Interviewer: How does a small helical binder cover a site where greasy and aromatic side chains lie among charged ones, without stranding polar groups away from water?

Designer: That is the problem posed by this target, a nuclear transport factor 2 family protein from a Solirubrobacterales bacterium, or possibly one domain of it. The site spans a helix, several strands and their loops. Every structure and binding effect here is computed, not measured.

Interviewer: The target sequence is: MSGTEIVMPEIGNNSPRQAWLRDFNIAFIEGEIDRTLGFVAEDITWELVGEGTIEGREGMRAWLQSMAGKTARKVEFHHFITHGRTAAVNGSYEMESGSKFEFCDIYEFTSAASDSPIVNYTSYVVRIQKEE

The starting minibinder, 93 residues long, is: MSDEDIYLLFRALMNDDPEELRRVLKKYLPDDEADRIIKDGKFDTVDTLAAVLKIAMKNFGLSKSEARIFLFALYIFNDIDEEDYRKVLREIQ

Folding the sequences together gives this model.
Amino acid sequence: MSGTEIVMPEIGNNSPRQAWLRDFNIAFIEGEIDRTLGFVAEDITWELVGEGTIEGREGMRAWLQSMAGKTARKVEFHHFITHGRTAAVNGSYEMESGSKFEFCDIYEFTSAASDSPIVNYTSYVVRIQKEE
Amino acid sequence: MSDEDIYLLFRALMNDDPEELRRVLKKYLPDDEADRIIKDGKFDTVDTLAAVLKIAMKNFGLSKSEARIFLFALYIFNDIDEEDYRKVLREIQ
Repeated sequence: MSGTEIVMPEIGNNSPRQAWLRDFNIAFIEGEIDRTLGFVAEDITWELVGEGTIEGREGMRAWLQSMAGKTARKVEFHHFITHGRTAAVNGSYEMESGSKFEFCDIYEFTSAASDSPIVNYTSYVVRIQKEE
Repeated sequence: MSDEDIYLLFRALMNDDPEELRRVLKKYLPDDEADRIIKDGKFDTVDTLAAVLKIAMKNFGLSKSEARIFLFALYIFNDIDEEDYRKVLREIQ
């Protein structure tokens, strides 16, 4: 058990791609490295917008391995939006330190099939500044 | 160069474990150079993080983009101050 609290919106049972993305994100959060990599293409590109890019499944593996044992206190998913070969998922995560981030991930798949792998994974991440 | 060693390096940074970081660095650097990098104020200094990432890029083949994303993970999980994160980011350009 990862110990991360996961808050999930209602996902329609008639949206197989949304369920697929839920399963991907849960595997990712729980640090299930091999399972997570089963959702991505060998030539995946992961872009963290404004920061950098990781190329390939093996680059993603190295990153996931470096994160082993580190988890958020809470991840809250807000929306799962799917359309053809693309999807968007947004939400927030809160760290053990109390730091909070909002994210929006854009997905491109190798095809419109509901189980085709992720070939482009674009993350927008914003740290939440505390007001007074 | 081994992908395992890159993982061990960043896991040591992630866990704030200077003894493990020193052990990994000494596999690839002279003892005096590794010890110089891991001094008092080790993981909470811009200089230490920048030095480790530059070594990873120069000696272990880590791309600049990969270094930035690993640094972002440290920023998120180790609660690195945003100003220090930005300073390290500029130093590894």

Each trial is compared with the best design so far, the template. What comes of E66→T with A73→G, both in the binder's fifth helix?

Designer: Predicted affinity rises, and the pair enters the template. E66 only grazes the target's T53 and I54, and T66 has no lasting contact. A73 rests on the target's W63 and M67, which glycine merely brushes. The binder's S65 trades packing for a hydrogen bond to the target's T53 backbone, and the backbone of binder I69 bonds to target W63. Smaller residues may let the helix settle differently, but neither change can be credited alone.

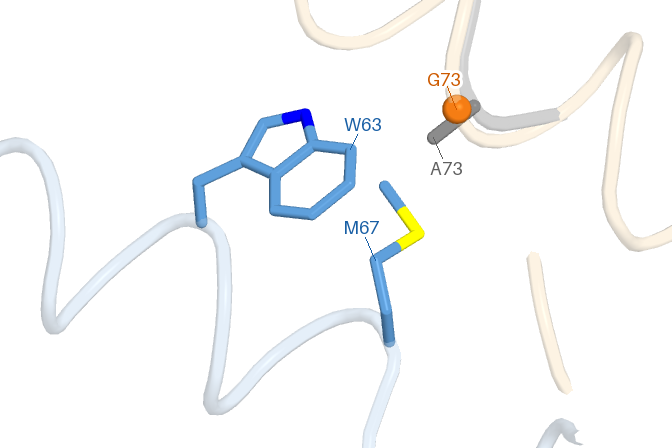
A73→G beside the target's W63 and M67, with the old side chain gray, the new one orange and target residues blue. These views use one predicted model apiece and draw its polar contacts as dashes; some don't hold up in repeat predictions, and the text doesn't count them.

Interviewer: And E82→L, in the binder's sixth helix?

Designer: It underperforms in silico. Both side chains make only glancing contact with the target's R127, so the contacts explain little. Losing a negative charge near that arginine may be the cost.

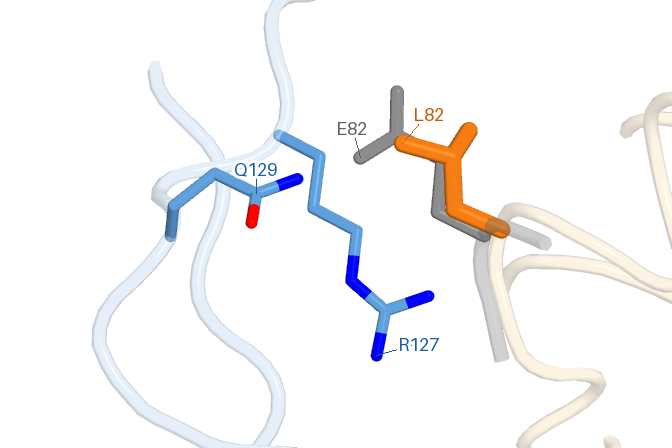
E82→L with the target's R127 and Q129.

Interviewer: What about Y75→E, in the fifth helix?

Designer: Predicted affinity falls. Tyrosine lies against the target's F101 and R127. Glutamate forms a salt bridge with R127, as does the binder's E82, but it gives up F101. The ring's packing seems to be worth more than the added charge pairing.

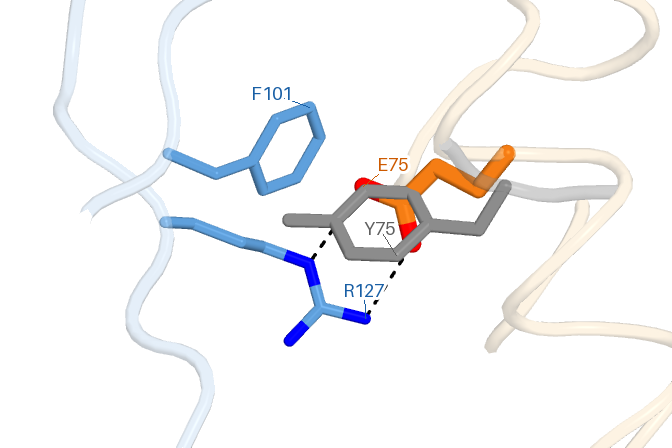
Y75→E with the target's F101 and R127.

Interviewer: Two residues along, how does F77→W fare?

Designer: The variant is expected to be a weaker binder. Phenylalanine nestles among the target's M67, K70, T71 and M95. Tryptophan keeps them all and adds A72, but the binder's Y7 loses the target's A62. The larger ring may shift the binder's seating.

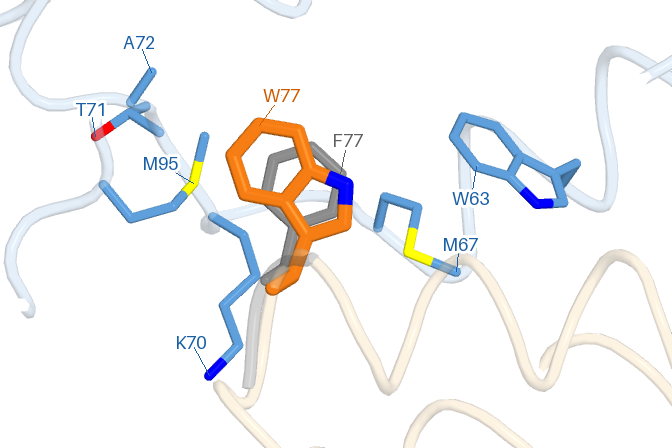
F77→W among the target's W63, M67, K70, T71, A72 and M95.

Interviewer: And F77→M?

Designer: That is predicted to diminish binding. Methionine reaches the target's M67, K70 and M95 but misses T71, and the salt bridge from binder R68 to target E51 disappears. A flexible chain probably fills this hollow less well than a flat ring.

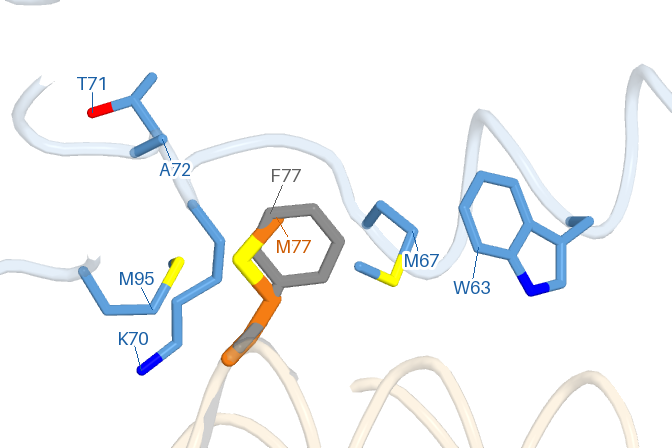
F77→M among the target's W63, M67, K70, T71, A72 and M95.

Interviewer: What happens with R11→Q in the first helix and F72→E in the fifth?

Designer: Predicted affinity falls sharply, and the modelled pose is too uncertain to read. In the template, R11 just skims the target's S66, while F72 covers its L48 and V125. A carboxylate on that greasy patch is the likely culprit, though the trial doesn't separate the changes.

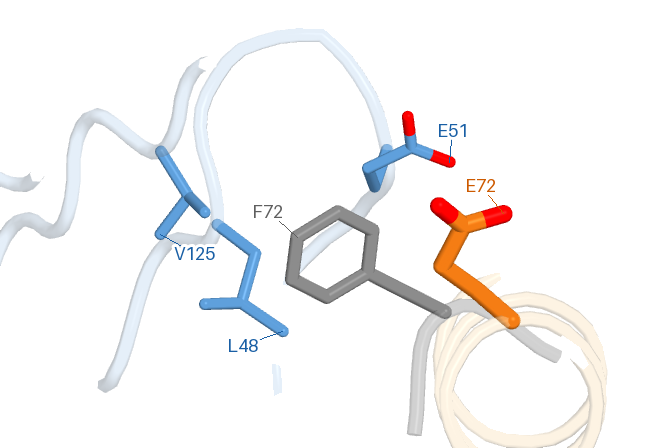
F72→E with the target's L48, E51 and V125.

Interviewer: What does F77→V do?

Designer: It underperforms in silico, with no reliable pose to inspect. Valine is presumably too short to span the target's M67, K70, T71 and M95 as phenylalanine does.

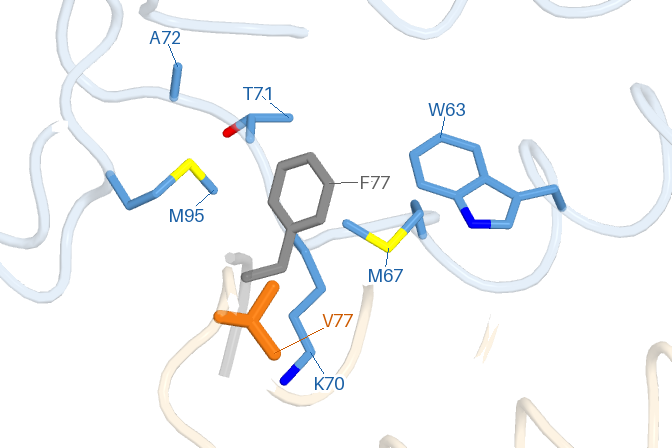
F77→V with the target's W63, M67, K70, T71, A72 and M95.

Interviewer: How about G41→V, in a binder loop?

Designer: Predicted affinity increases, and V41 is carried forward. Neither residue has a stable contact with the target. Elsewhere, the binder's D3 now meets target E58, its Y75 hydrogen-bonds to target R127, and its I76 leans on target Y93. Valine might stiffen the loop, but the contacts don't reveal the cause.

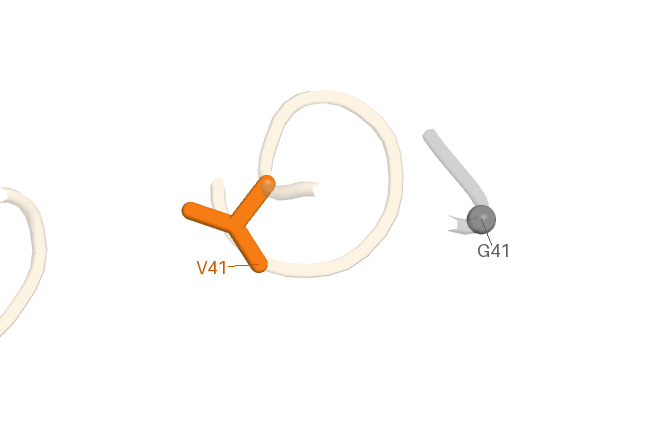
G41→V, with the old binder laid onto the new pose and no target residue near enough to draw.

Interviewer: And D3→Y, early in the first helix?

Designer: It is predicted to boost binding and joins the template. Aspartate sits against the target's E58 and G59. Tyrosine keeps both, extends to I54 and hydrogen-bonds to the backbone of the target's E55. It plausibly helps by removing a negative charge beside a glutamate while adding a ring with a polar tip.

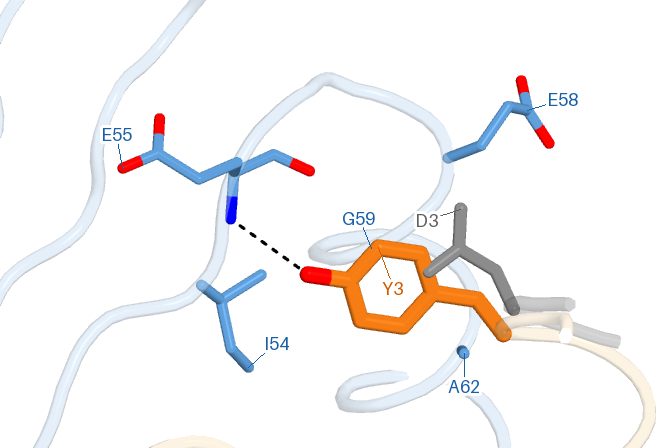
D3→Y with the target's I54, E55, E58, G59 and A62.

Interviewer: What about Y3→H?

Designer: Predicted affinity decreases. Histidine holds on to the target's E58 and G59 but loses I54 and the bond to E55. Its smaller ring apparently lacks the reach.

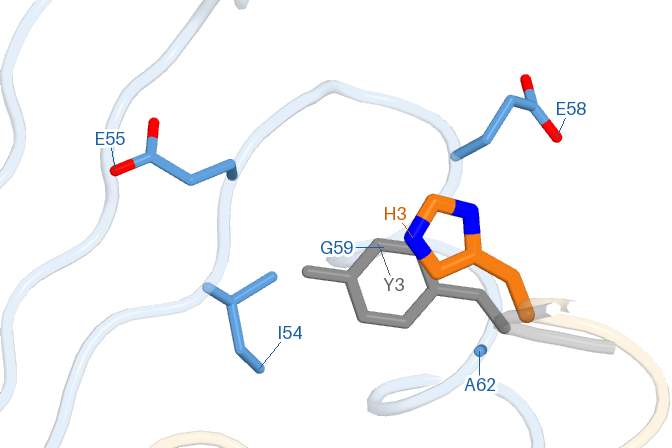
Y3→H with the target's I54, E55, E58, G59 and A62.

Interviewer: In the same helix, how does R11→H compare?

Designer: Predicted affinity is essentially unchanged, so the template keeps arginine. Neither side chain engages the target consistently, which fits a position outside the interface.

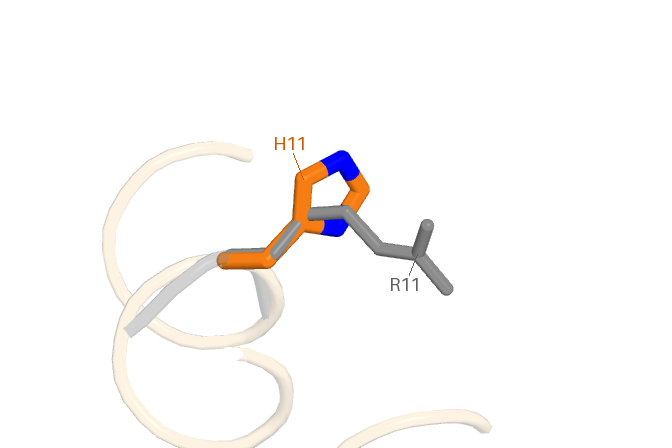
R11→H, with no target residue near enough to draw.

Interviewer: What comes of S65→Q with F70→Y, both in the fifth helix?

Designer: The pair is expected to give a much weaker binder. Glutamine rests on the target's G52 in place of serine's bond to the T53 backbone. F70 lies on the target's A62, W63 and S66; tyrosine keeps the last two and hydrogen-bonds to the backbone of A62 and W63. Meanwhile, binder Y3 loses target I54 and binder Y7 loses target A62. The first helix may be displaced, but this trial can't say by which change.

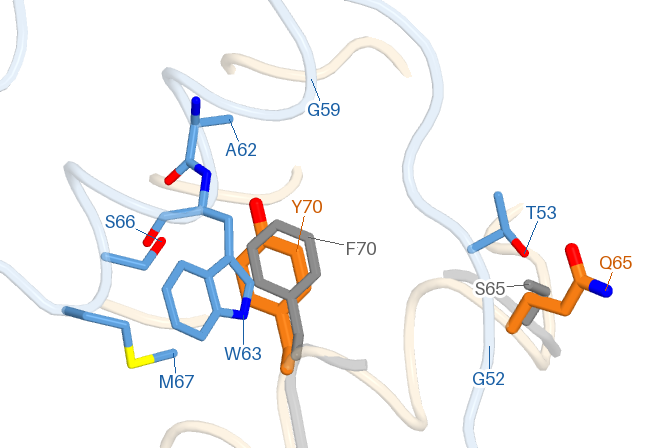
F70→Y and S65→Q with the target's G52, T53, G59, A62, W63, S66 and M67.

Interviewer: And G73→F in the fifth helix with Y85→N in the sixth?

Designer: Predicted affinity drops steeply. Where glycine hardly meets the target, phenylalanine presses against its W46, L48, W63 and M67. Yet the binder's Y3, Y7 and R68 all lose packing, as though the ring props the surfaces apart. Asparagine also forfeits Y85's hydrogen bond to the target's E51, so either change could be responsible.

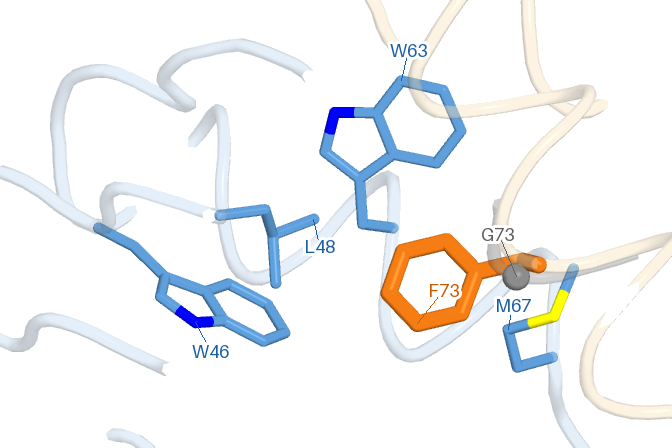
G73→F with the target's W46, L48, W63 and M67.

Interviewer: How does D79→Y do, in the loop after the fifth helix?

Designer: It underperforms in silico. In the template, aspartate forms a salt bridge with the target's K70. Tyrosine still touches K70 and bonds to the target's A68 backbone, but the charge pair is gone, and binder F77 swaps target T71 for W63. A negative charge seems the better partner for this lysine.

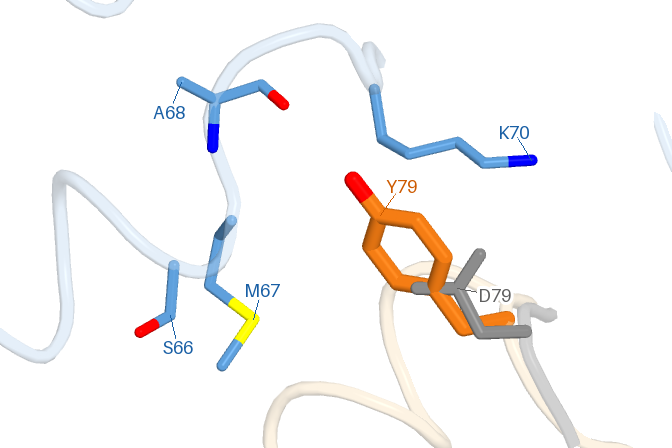
D79→Y with the target's S66, M67, A68 and K70.

Interviewer: What about F77→L?

Designer: Predicted affinity falls. Leucine retains the target's M67 and K70 but loses T71 and M95. Taken with tryptophan, methionine and valine, this suggests that the hollow selects for phenylalanine's size and shape, and greasiness alone is not enough.

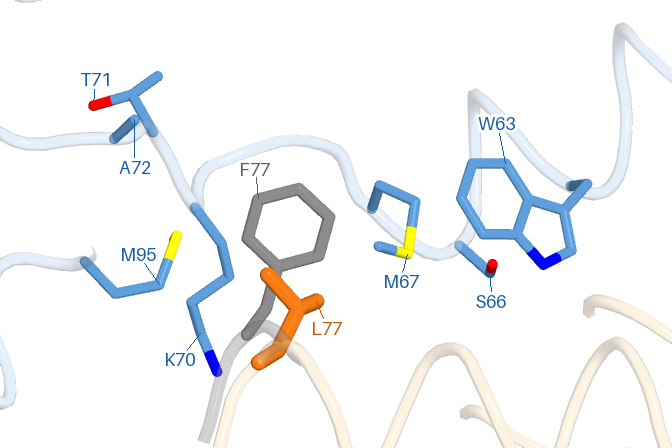
F77→L with the target's W63, S66, M67, K70, T71, A72 and M95.

Interviewer: And Y3→F?

Designer: The change is predicted to diminish binding. Phenylalanine keeps the target's I54, E58 and G59 and adds A62, but it cannot bond to the E55 backbone. Since only the hydroxyl is removed, that bond probably contributes.

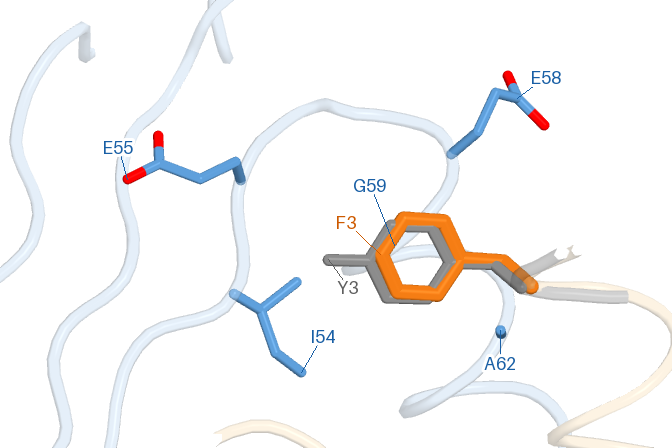
Y3→F with the target's I54, E55, E58, G59 and A62.

Interviewer: What does Y3→E do?

Designer: Predicted affinity decreases greatly. Of tyrosine's partners on the target, only E58 remains, and like charges probably repel there. Farther off, binder M14 gains packing on target M67 and K70, but binder D79 loses its salt bridge to K70 and binder Y75 its bond to target R127.

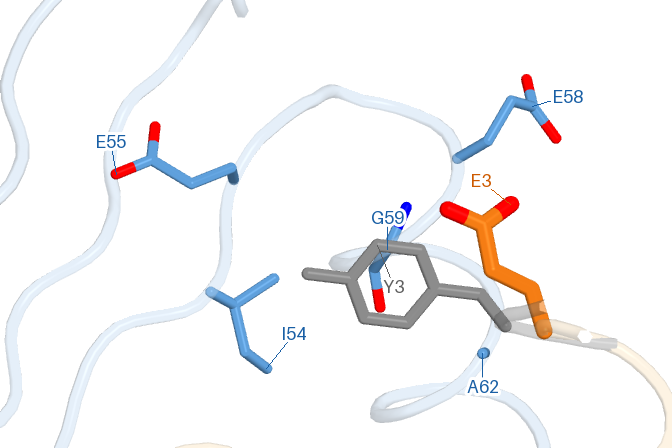
Y3→E with the target's I54, E55, E58, G59 and A62.

Interviewer: How does F70→Y fare by itself?

Designer: It underperforms badly in silico. Tyrosine again trades packing on the target's A62 for backbone bonds to A62 and W63, while binder Y3 and Y7 again lose target I54 and A62. So this change suffices for a large predicted loss without S65→Q. The hydroxyl likely crowds a snug spot, at a cost its hydrogen bonds don't repay.

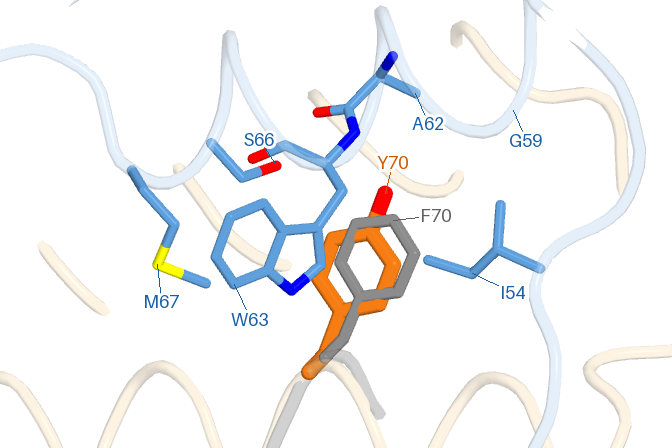
F70→Y with the target's I54, G59, A62, W63, S66 and M67.

Interviewer: And L89→Y, in the sixth helix?

Designer: It is expected to be a weaker binder. Leucine scarcely reaches the target's E51, and tyrosine only brushes G50 and E51. However, the binder's R68 loses its salt bridge to E51 and its bonds to both residues' backbones. The ring may be pushing that arginine aside.

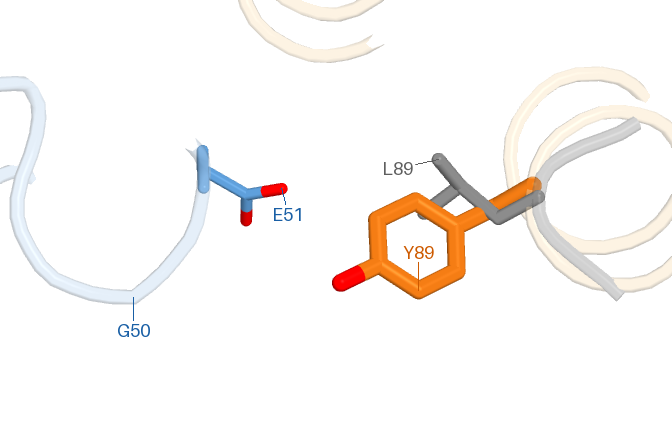
L89→Y with the target's G50 and E51.

Interviewer: Which design comes out best overall?

Designer: The template carrying D3→Y, G41→V, E66→T and A73→G. It far outperforms the starting design in silico, and its interface is predicted with confidence.

Its sequence is: MSYEDIYLLFRALMNDDPEELRRVLKKYLPDDEADRIIKDVKFDTVDTLAAVLKIAMKNFGLSKSTARIFLFGLYIFNDIDEEDYRKVLREIQ

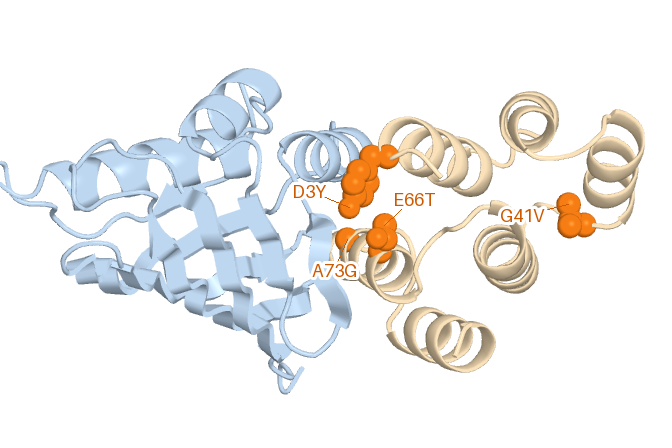
The whole final complex, with the target pale blue, the binder pale orange and the side chains that differ from the start as orange spheres.

Interviewer: So what does this target want from a binder?

Designer: The predictions favor a nonpolar core on the fifth helix. The binder's I69 and F72 cover the target's L48, I54 and V125, and its I76 meets target Y93 and F101. Phenylalanine is preferred at binder position 70, against target A62, W63 and S66, and at 77, against target M67, K70, T71 and M95. On the first helix, Y3 offers a ring for target I54 and a hydroxyl for the E55 backbone, while Y7 lies along the target's helix.

Around that core, the models favor matched polar partners: binder R68 and Y85 for target E51, binder S65 for the target's T53 backbone, binder D79 for target K70, and binder Y75 and E82 for target R127. Valine is favored at binder position 41, for unclear reasons.

In the binder, the predictions argue against an acid at 3 or 75, a hydroxyl on the ring at 70, a larger or nonaromatic residue at 77, removing the charge at 79 or 82, and tyrosine at 89. Charge at 72 and bulk at 73 also look unfavorable, though both appear only in paired changes. Extra contacts at one position often come with losses elsewhere, so judge each change across the whole interface.